The surface covered by this 63-residue minibinder lies mainly along one helix of its target, a DNA starvation/stationary phase protection protein from an unclassified Bdellovibrio. Two isoleucines form a small hydrophobic patch there, surrounded by charged side chains.

Target sequence: MLDPKPTLQRYHENFLGLSSIERIRNADILSNLLSDSYFMLLKTQNCHWNVTGPTFKSLHQLFEEQYKELFKAIDEIAERIRGLGEYTPASFIDFSERSQIKERREHADYMDMLRDLGVSTQIMINRLRDFIRDIDTSEDSVTHDLLVRRLAVHEKNLWMIQSFTS

Starting binder: SALEALIRELERRLAGEPEEARRIAELIRNSPSARRVMERGLARGVPDDEKIRHAREMWRAAQ

Structure prediction before any mutation:
Amino acid sequence: MLDPKPTLQRYHENFLGLSSIERIRNADILSNLLSDSYFMLLKTQNCHWNVTGPTFKSLHQLFEEQYKELFKAIDEIAERIRGLGEYTPASFIDFSERSQIKERREHADYMDMLRDLGVSTQIMINRLRDFIRDIDTSEDSVTHDLLVRRLAVHEKNLWMIQSFTS
Amino acid sequence: SALEALIRELERRLAGEPEEARRIAELIRNSPSARRVMERGLARGVPDDEKIRHAREMWRAAQ
Repeated sequence: MLDPKPTLQRYHENFLGLSSIERIRNADILSNLLSDSYFMLLKTQNCHWNVTGPTFKSLHQLFEEQYKELFKAIDEIAERIRGLGEYTPASFIDFSERSQIKERREHADYMDMLRDLGVSTQIMINRLRDFIRDIDTSEDSVTHDLLVRRLAVHEKNLWMIQSFTS
Repeated sequence: SALEALIRELERRLAGEPEEARRIAELIRNSPSARRVMERGLARGVPDDEKIRHAREMWRAAQ
């Protein structure tokens, strides 16, 4: 018993029924996901803007649908970080220091765009599995659910991307 | 540094388990995510017993 006024003081320190260190840890995980997601957003927009070729209309639409979904998800991720009581990273330097998604700076034909985006999507899937594994030691089921929902989206996105290269 | 002071306190509290203490110290020093979490906990004034307990949980989960 370290705090003789424990109920109210511990409740404030255990905001949302989570310890301060849990909230810090989970916000750090989400900050890595946010950073990856911003890199994926720009990569997918690059594909949407720059694609040409025989499948232009369908790819232009696919990439638009994917980046718009990702843009909405980014807000959800950032707001969860804030809801846990932590400030969110919100600069390109901070994102680049955390993200494992590689930019594509050279022009590419549509098949190389799809292959590159597929590789990046696989990296996001692998990292999301690591994040979910890391968060399994926490009582933060809301953050866990968010991570699982993101994983499901990116697995479907990968299937859609790979269907154009098969 | 404040992070090294925390590691010394962890080593002191886990003196009966020196291999575990060494492995946890290694985790905190070498994992960017573990280091960020501990540094943020220090900045927020999280009690040492809570930070050390969490570091042990992170290490055990990585086994």

From binder helix 3, V37 rests on target I21, I24, R25 and D28, while R36 and R40 form salt bridges with target D28 and E86, respectively. Binder helix 4 covers target I21 and R25. All structures and outcomes here come from computational prediction rather than measurement. Each mutant is built from, and compared with, the parent sequence, meaning the best design so far.

## Mutant 1: R36S/M58D

Binder R36 pairs with target D28 and lies against target R98, while binder M58 touches target R25. The predicted consequence of R36S/M58D is weakened binding. No reliable pose emerges, but losing a salt bridge and a nonpolar contact may outweigh any relief of repulsion from target R98.

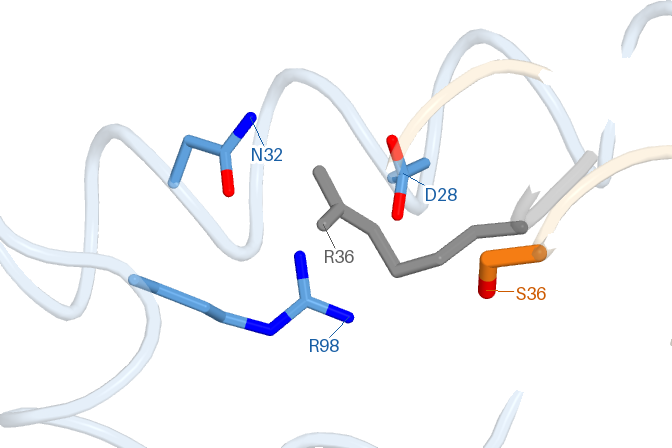
R36S beside target D28, N32 and R98, with the old side chain gray, the new one orange and target residues blue. Throughout, dashed lines are the polar contacts of just the one model drawn; the text follows the consensus of the predictions, so the two can differ.

## Mutant 2: R44Q/H54L

Binder R44 pairs with target E86 but sits near the positive target R23. Binder H54 touches target I21 and hydrogen-bonds to target R25. The R44Q/H54L variant gains greatly in predicted affinity and becomes the parent sequence.

Binder Q44 lies against target R10 and Y11, hydrogen-bonds to target E86, and makes a backbone-to-backbone hydrogen bond with target Y11. Binder L54 covers target I21 and R25. Reduced repulsion and better hydrophobic packing may both contribute.

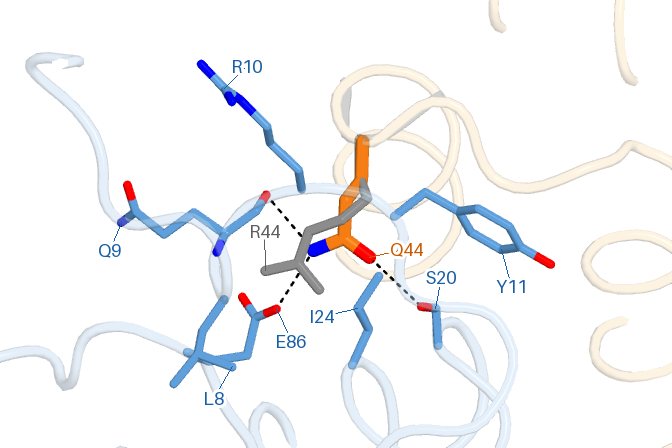
R44Q among target residues including R10, Y11 and E86.

## Mutant 3: K51L/L54F

Binder K51 and L54 both touch target I21, and L54 also meets target R25. If you make K51L/L54F, predicted binding stays about level, and the parent sequence is kept. Both new side chains retain these contacts, and F54 reaches target E22, so a wider footprint need not bring a gain.

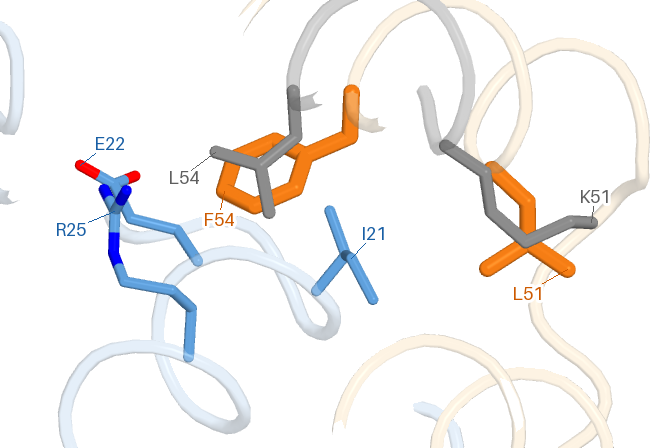
L54F and K51L beside target I21, E22 and R25.

## Mutant 4: P47D/L54V

P47, in a binder loop, rests on target Y11, and binder L54 on target I21 and R25. In predicted binding, P47D/L54V is neither a gain nor a loss, and it is not adopted. V54 keeps both partners, while several contacts with target Y11 disappear. New hydrogen bonds from binder S33 to target D28 and N32 may compensate.

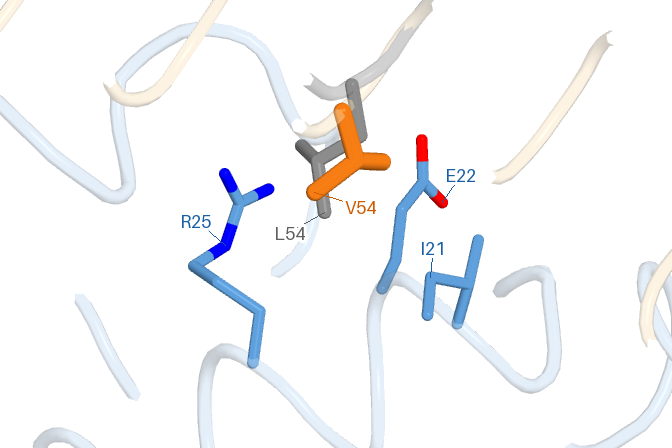
L54V beside target I21, E22 and R25.

## Mutant 5: S33L/L54P

Binder S33 grazes target D28 and N32, while binder L54 covers target I21 and R25. S33L/L54P results in greatly weakened predicted binding. The binder cannot be placed with confidence. Proline probably disrupts helix 4, and leucine may suit the polar surroundings of position 33 poorly.

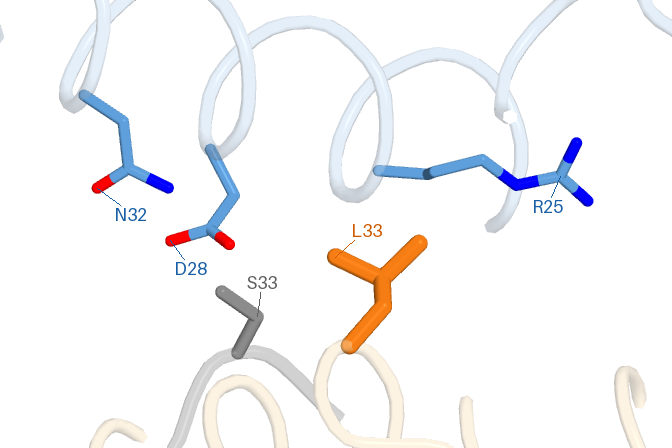
S33L near target R25, D28 and N32.

## Mutant 6: G41F/K51F

Binder G41 lightly touches target I21 and I24, and binder K51 leans on the first of these. The G41F/K51F variant loses much of its predicted affinity. There is no dependable pose, but a ring replacing glycine could hold helix 3 away from the target.

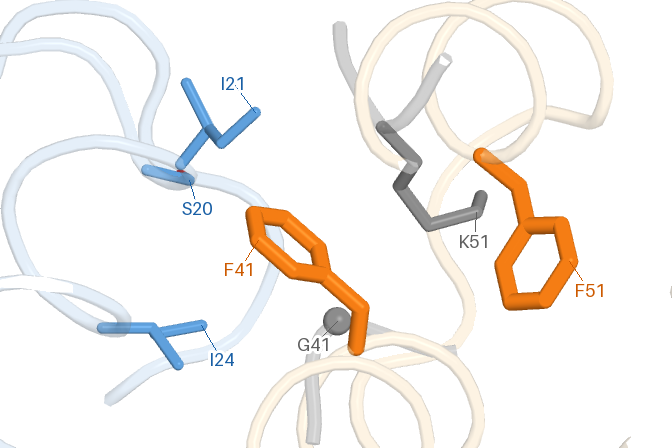
G41F and K51F near target S20, I21 and I24.

## Mutant 7: S33A/A61P

Binder S33 brushes target D28 and N32, and the backbone of binder A61 hydrogen-bonds to target R133. If you make S33A/A61P, predicted binding goes down. A33 only grazes target D28, and P61 has no lasting contact. The missing hydroxyl or a distorted end of helix 4 could be responsible.

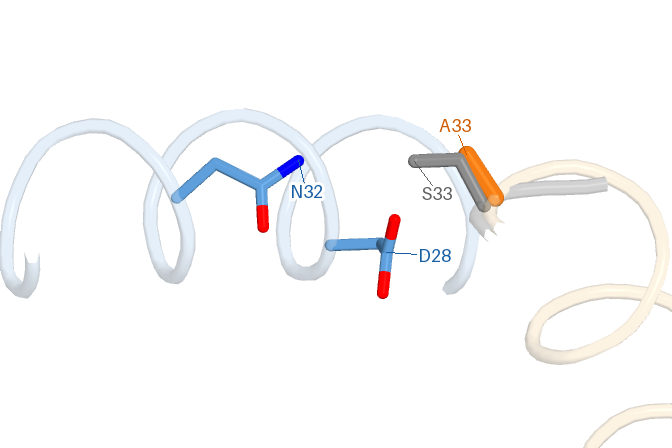
S33A beside target D28 and N32.

## Mutant 8: V37R/Q44M

Binder V37 nestles among target I21, I24, R25 and D28, while binder Q44 hydrogen-bonds to target Y11 and E86. In predicted binding, V37R/Q44M is a large step backward. The pose is uncertain. Arginine is probably too long and charged for the valine's site, and methionine cannot replace glutamine's side-chain hydrogen bond.

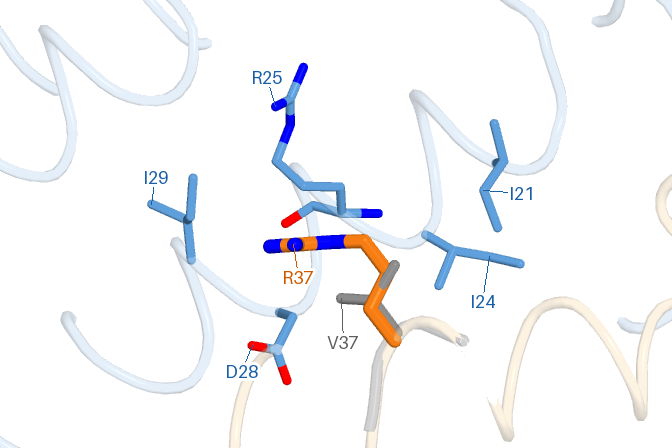
V37R, laid onto the earlier pose, among target I21, I24, R25 and D28.

## Mutant 9: R40K/G41Q

Binder R40 lies across target I24 and pairs with target E86, while binder G41 skims target I21 and I24. The computed consequence of R40K/G41Q is much weaker binding, with no trustworthy pose. Lysine preserves the charge, so its different geometry or crowding at position 41 is a likelier cause.

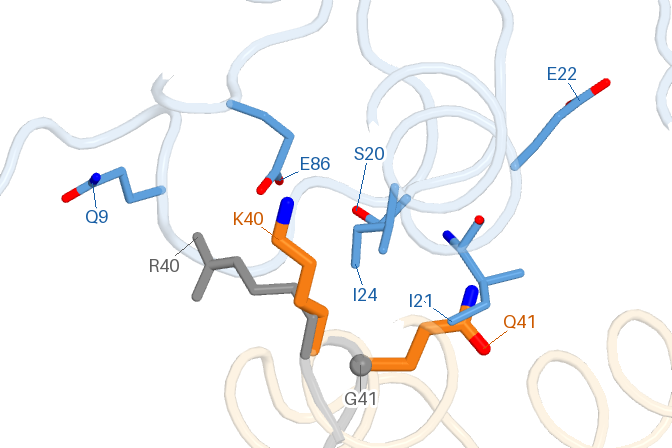
R40K and G41Q, laid onto the earlier pose, near target I21, I24 and E86.

## Mutant 10: V46I/E50I

Binder V46 and E50 both touch target Y11, with E50 also hydrogen-bonding to it. The V46I/E50I variant suffers a large loss of predicted affinity. Its placement is unresolved. The lost hydrogen bond alone explains little, since mutant 4 gives it up without a net penalty.

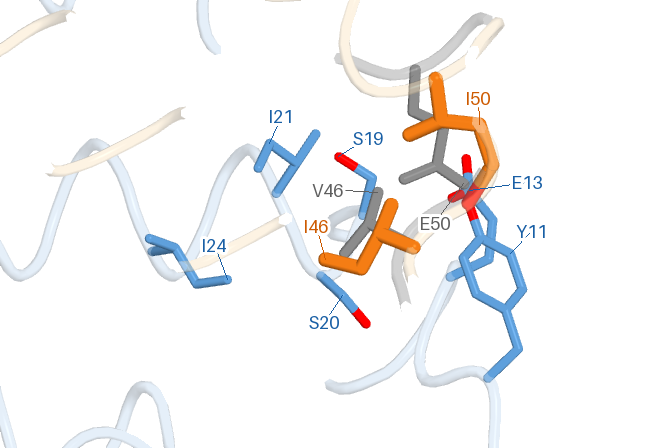
E50I and V46I near target Y11, S19 and I21.

## Mutant 11: S33N/G41L

Binder S33 has glancing contact with target D28 and N32, as does binder G41 with target I21 and I24. If you make S33N/G41L, predicted binding falls sharply.

The binder shifts: L41 meets both isoleucines, N33 reaches target D94, E97 and R98, and R36 trades its salt bridge with target D28 for one with target D94. Bulk at position 41 may force a poorer arrangement despite these new contacts.

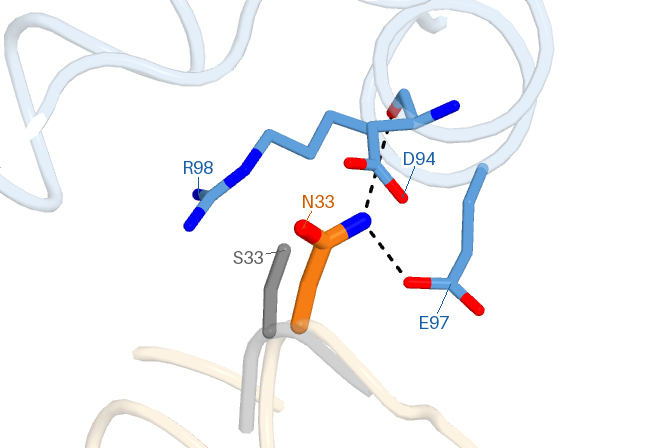
S33N near target D94, E97 and R98, with the old binder laid onto the new pose.

## Mutant 12: S33D/G45D/P47G

Binder S33 borders target D28 and N32. In the binder loop, G45 grazes target Y11 and P47 rests on it. S33D/G45D/P47G is a major setback for predicted binding and yields no convincing pose. D33 may repel target D28, and the other swaps may reshape the loop.

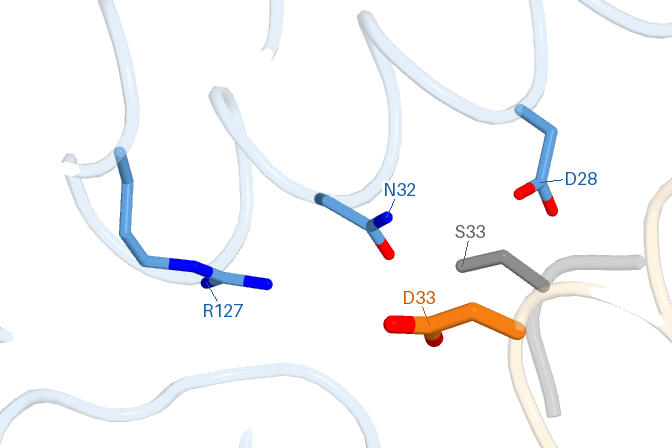
S33D, laid onto the earlier pose, near target D28, N32 and R127.

## Mutant 13: E11H/I28L/L54M

Binder E11 and I28 have no persistent target contact, whereas L54 touches target I21 and R25. The predicted consequence of E11H/I28L/L54M is strengthened binding, and all three swaps enter the parent sequence.

M54 adds target E22 to its partners, and binder E57 gains a salt bridge with target R25. Flexible methionine may fit better, although indirect effects of the other swaps, still outside the interface, cannot be excluded.

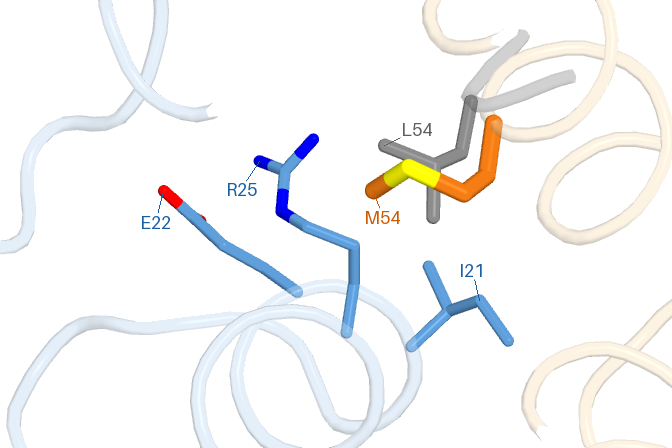
L54M beside target I21, E22 and R25.

## Mutant 14: R40H/A43N/M54S

Binder R40 engages target I24 and E86, binder A43 has no regular partner, and binder M54 covers target I21, E22 and R25. The R40H/A43N/M54S variant loses heavily in predicted affinity and has no reliable pose. Histidine probably cannot maintain the salt bridge, and serine offers little packing surface.

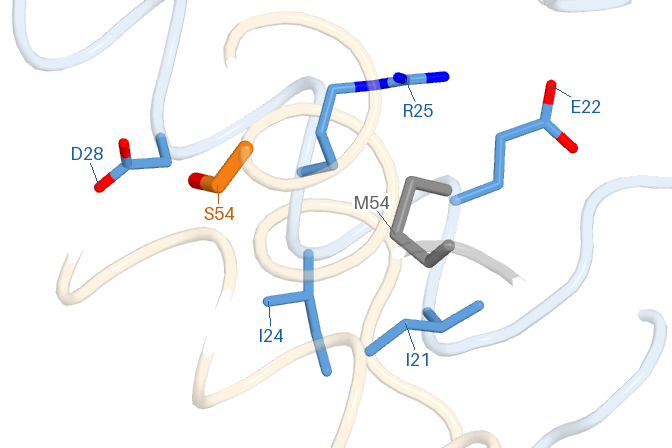
M54S, laid onto the earlier pose, near target I21, E22 and R25.

## Mutant 15: E39G/K51L

Binder E39 makes no sustained contact, and binder K51 now only brushes target I21. If you make E39G/K51L, predicted binding goes up, and this becomes the parent sequence.

L51 settles against target I21, binder R36 adds packing with target D28, and G39 stays clear of the target. Leucine plausibly suits the hydrophobic patch, but K51L brings no gain in mutant 3, so its context or E39G may matter.

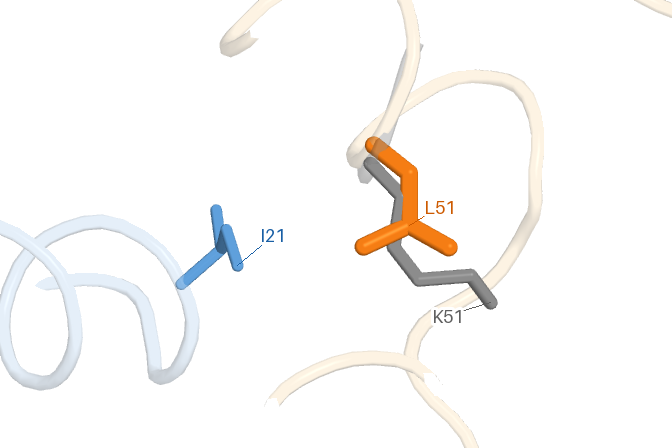
K51L beside target I21.

## Mutant 16: A5E/E17S/E57A

Binder A5 and E17 lie outside the interface, while E57 pairs with target R25 and hydrogen-bonds to target T137. In predicted binding, A5E/E17S/E57A is a step backward. A57 merely grazes target T137 and the other two remain unengaged, so the lost polar contacts are the likeliest cause.

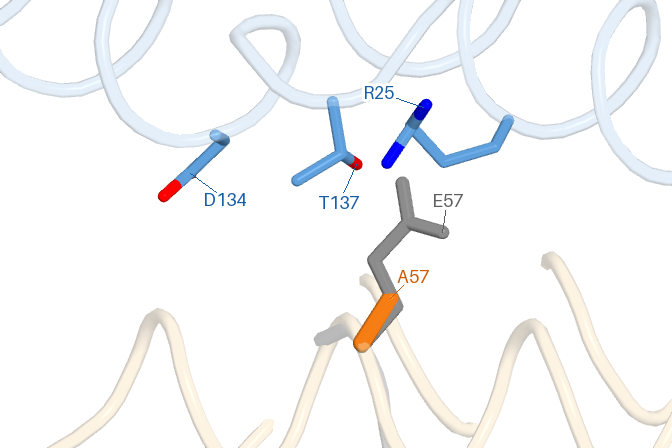
E57A near target R25, D134 and T137.

## Mutant 17: R40N/E57M

Binder R40 and E57 form salt bridges with target E86 and R25, respectively. The expected result of R40N/E57M is greatly weakened binding. N40 still touches target I24 and hydrogen-bonds to target E86, and M57 rests on target T137. These neutral contacts apparently cannot replace the two charge pairs.

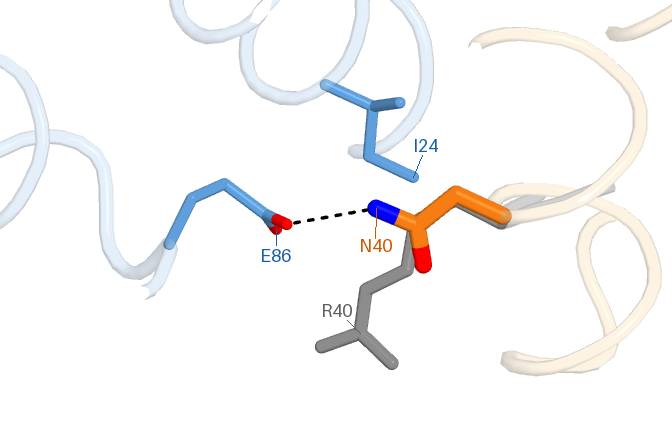
R40N beside target I24 and E86.

The best design overall is mutant 15, which carries E11H/I28L/E39G/R44Q/K51L/H54M relative to the start. It is predicted to bind far better than the starting binder, and its interface is modelled with confidence.

Final binder: SALEALIRELHRRLAGEPEEARRIAELLRNSPSARRVMGRGLAQGVPDDELIRMAREMWRAAQ

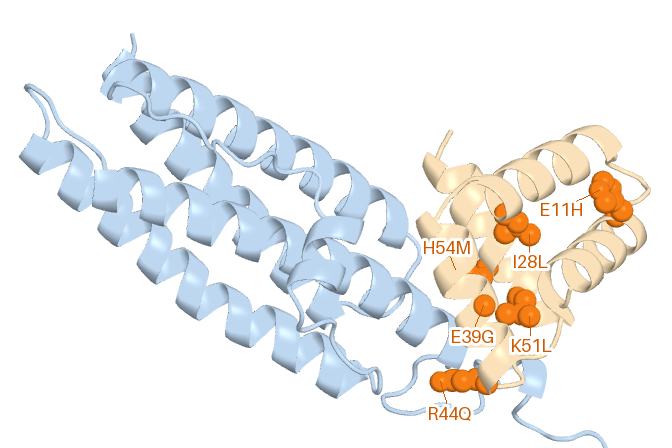
The final complex, with the target pale blue, the binder pale orange and side chains that differ from the start as orange spheres.

Against this target, the predictions favor a hydrophobic center with matched polar groups around it. Compact binder V37 sits on target I21 and I24, while binder L51, M54 and M58 extend the cover across target I21 and R25. Position 54 accepts several nonpolar side chains. At the rim, the favored design pairs binder R36, R40 and E57 with target D28, E86 and R25, respectively. Hydrogen bonds join binder S33 to target D28, neutral binder Q44 to target E86, and binder E50 to target Y11.

The predictions argue against bulk at binder position 41, a long charged residue at 37, proline in helix 4, replacing S33 or R40, and removing the rim's salt bridges. Each of these changes appears only alongside other swaps, so its individual cost remains an inference.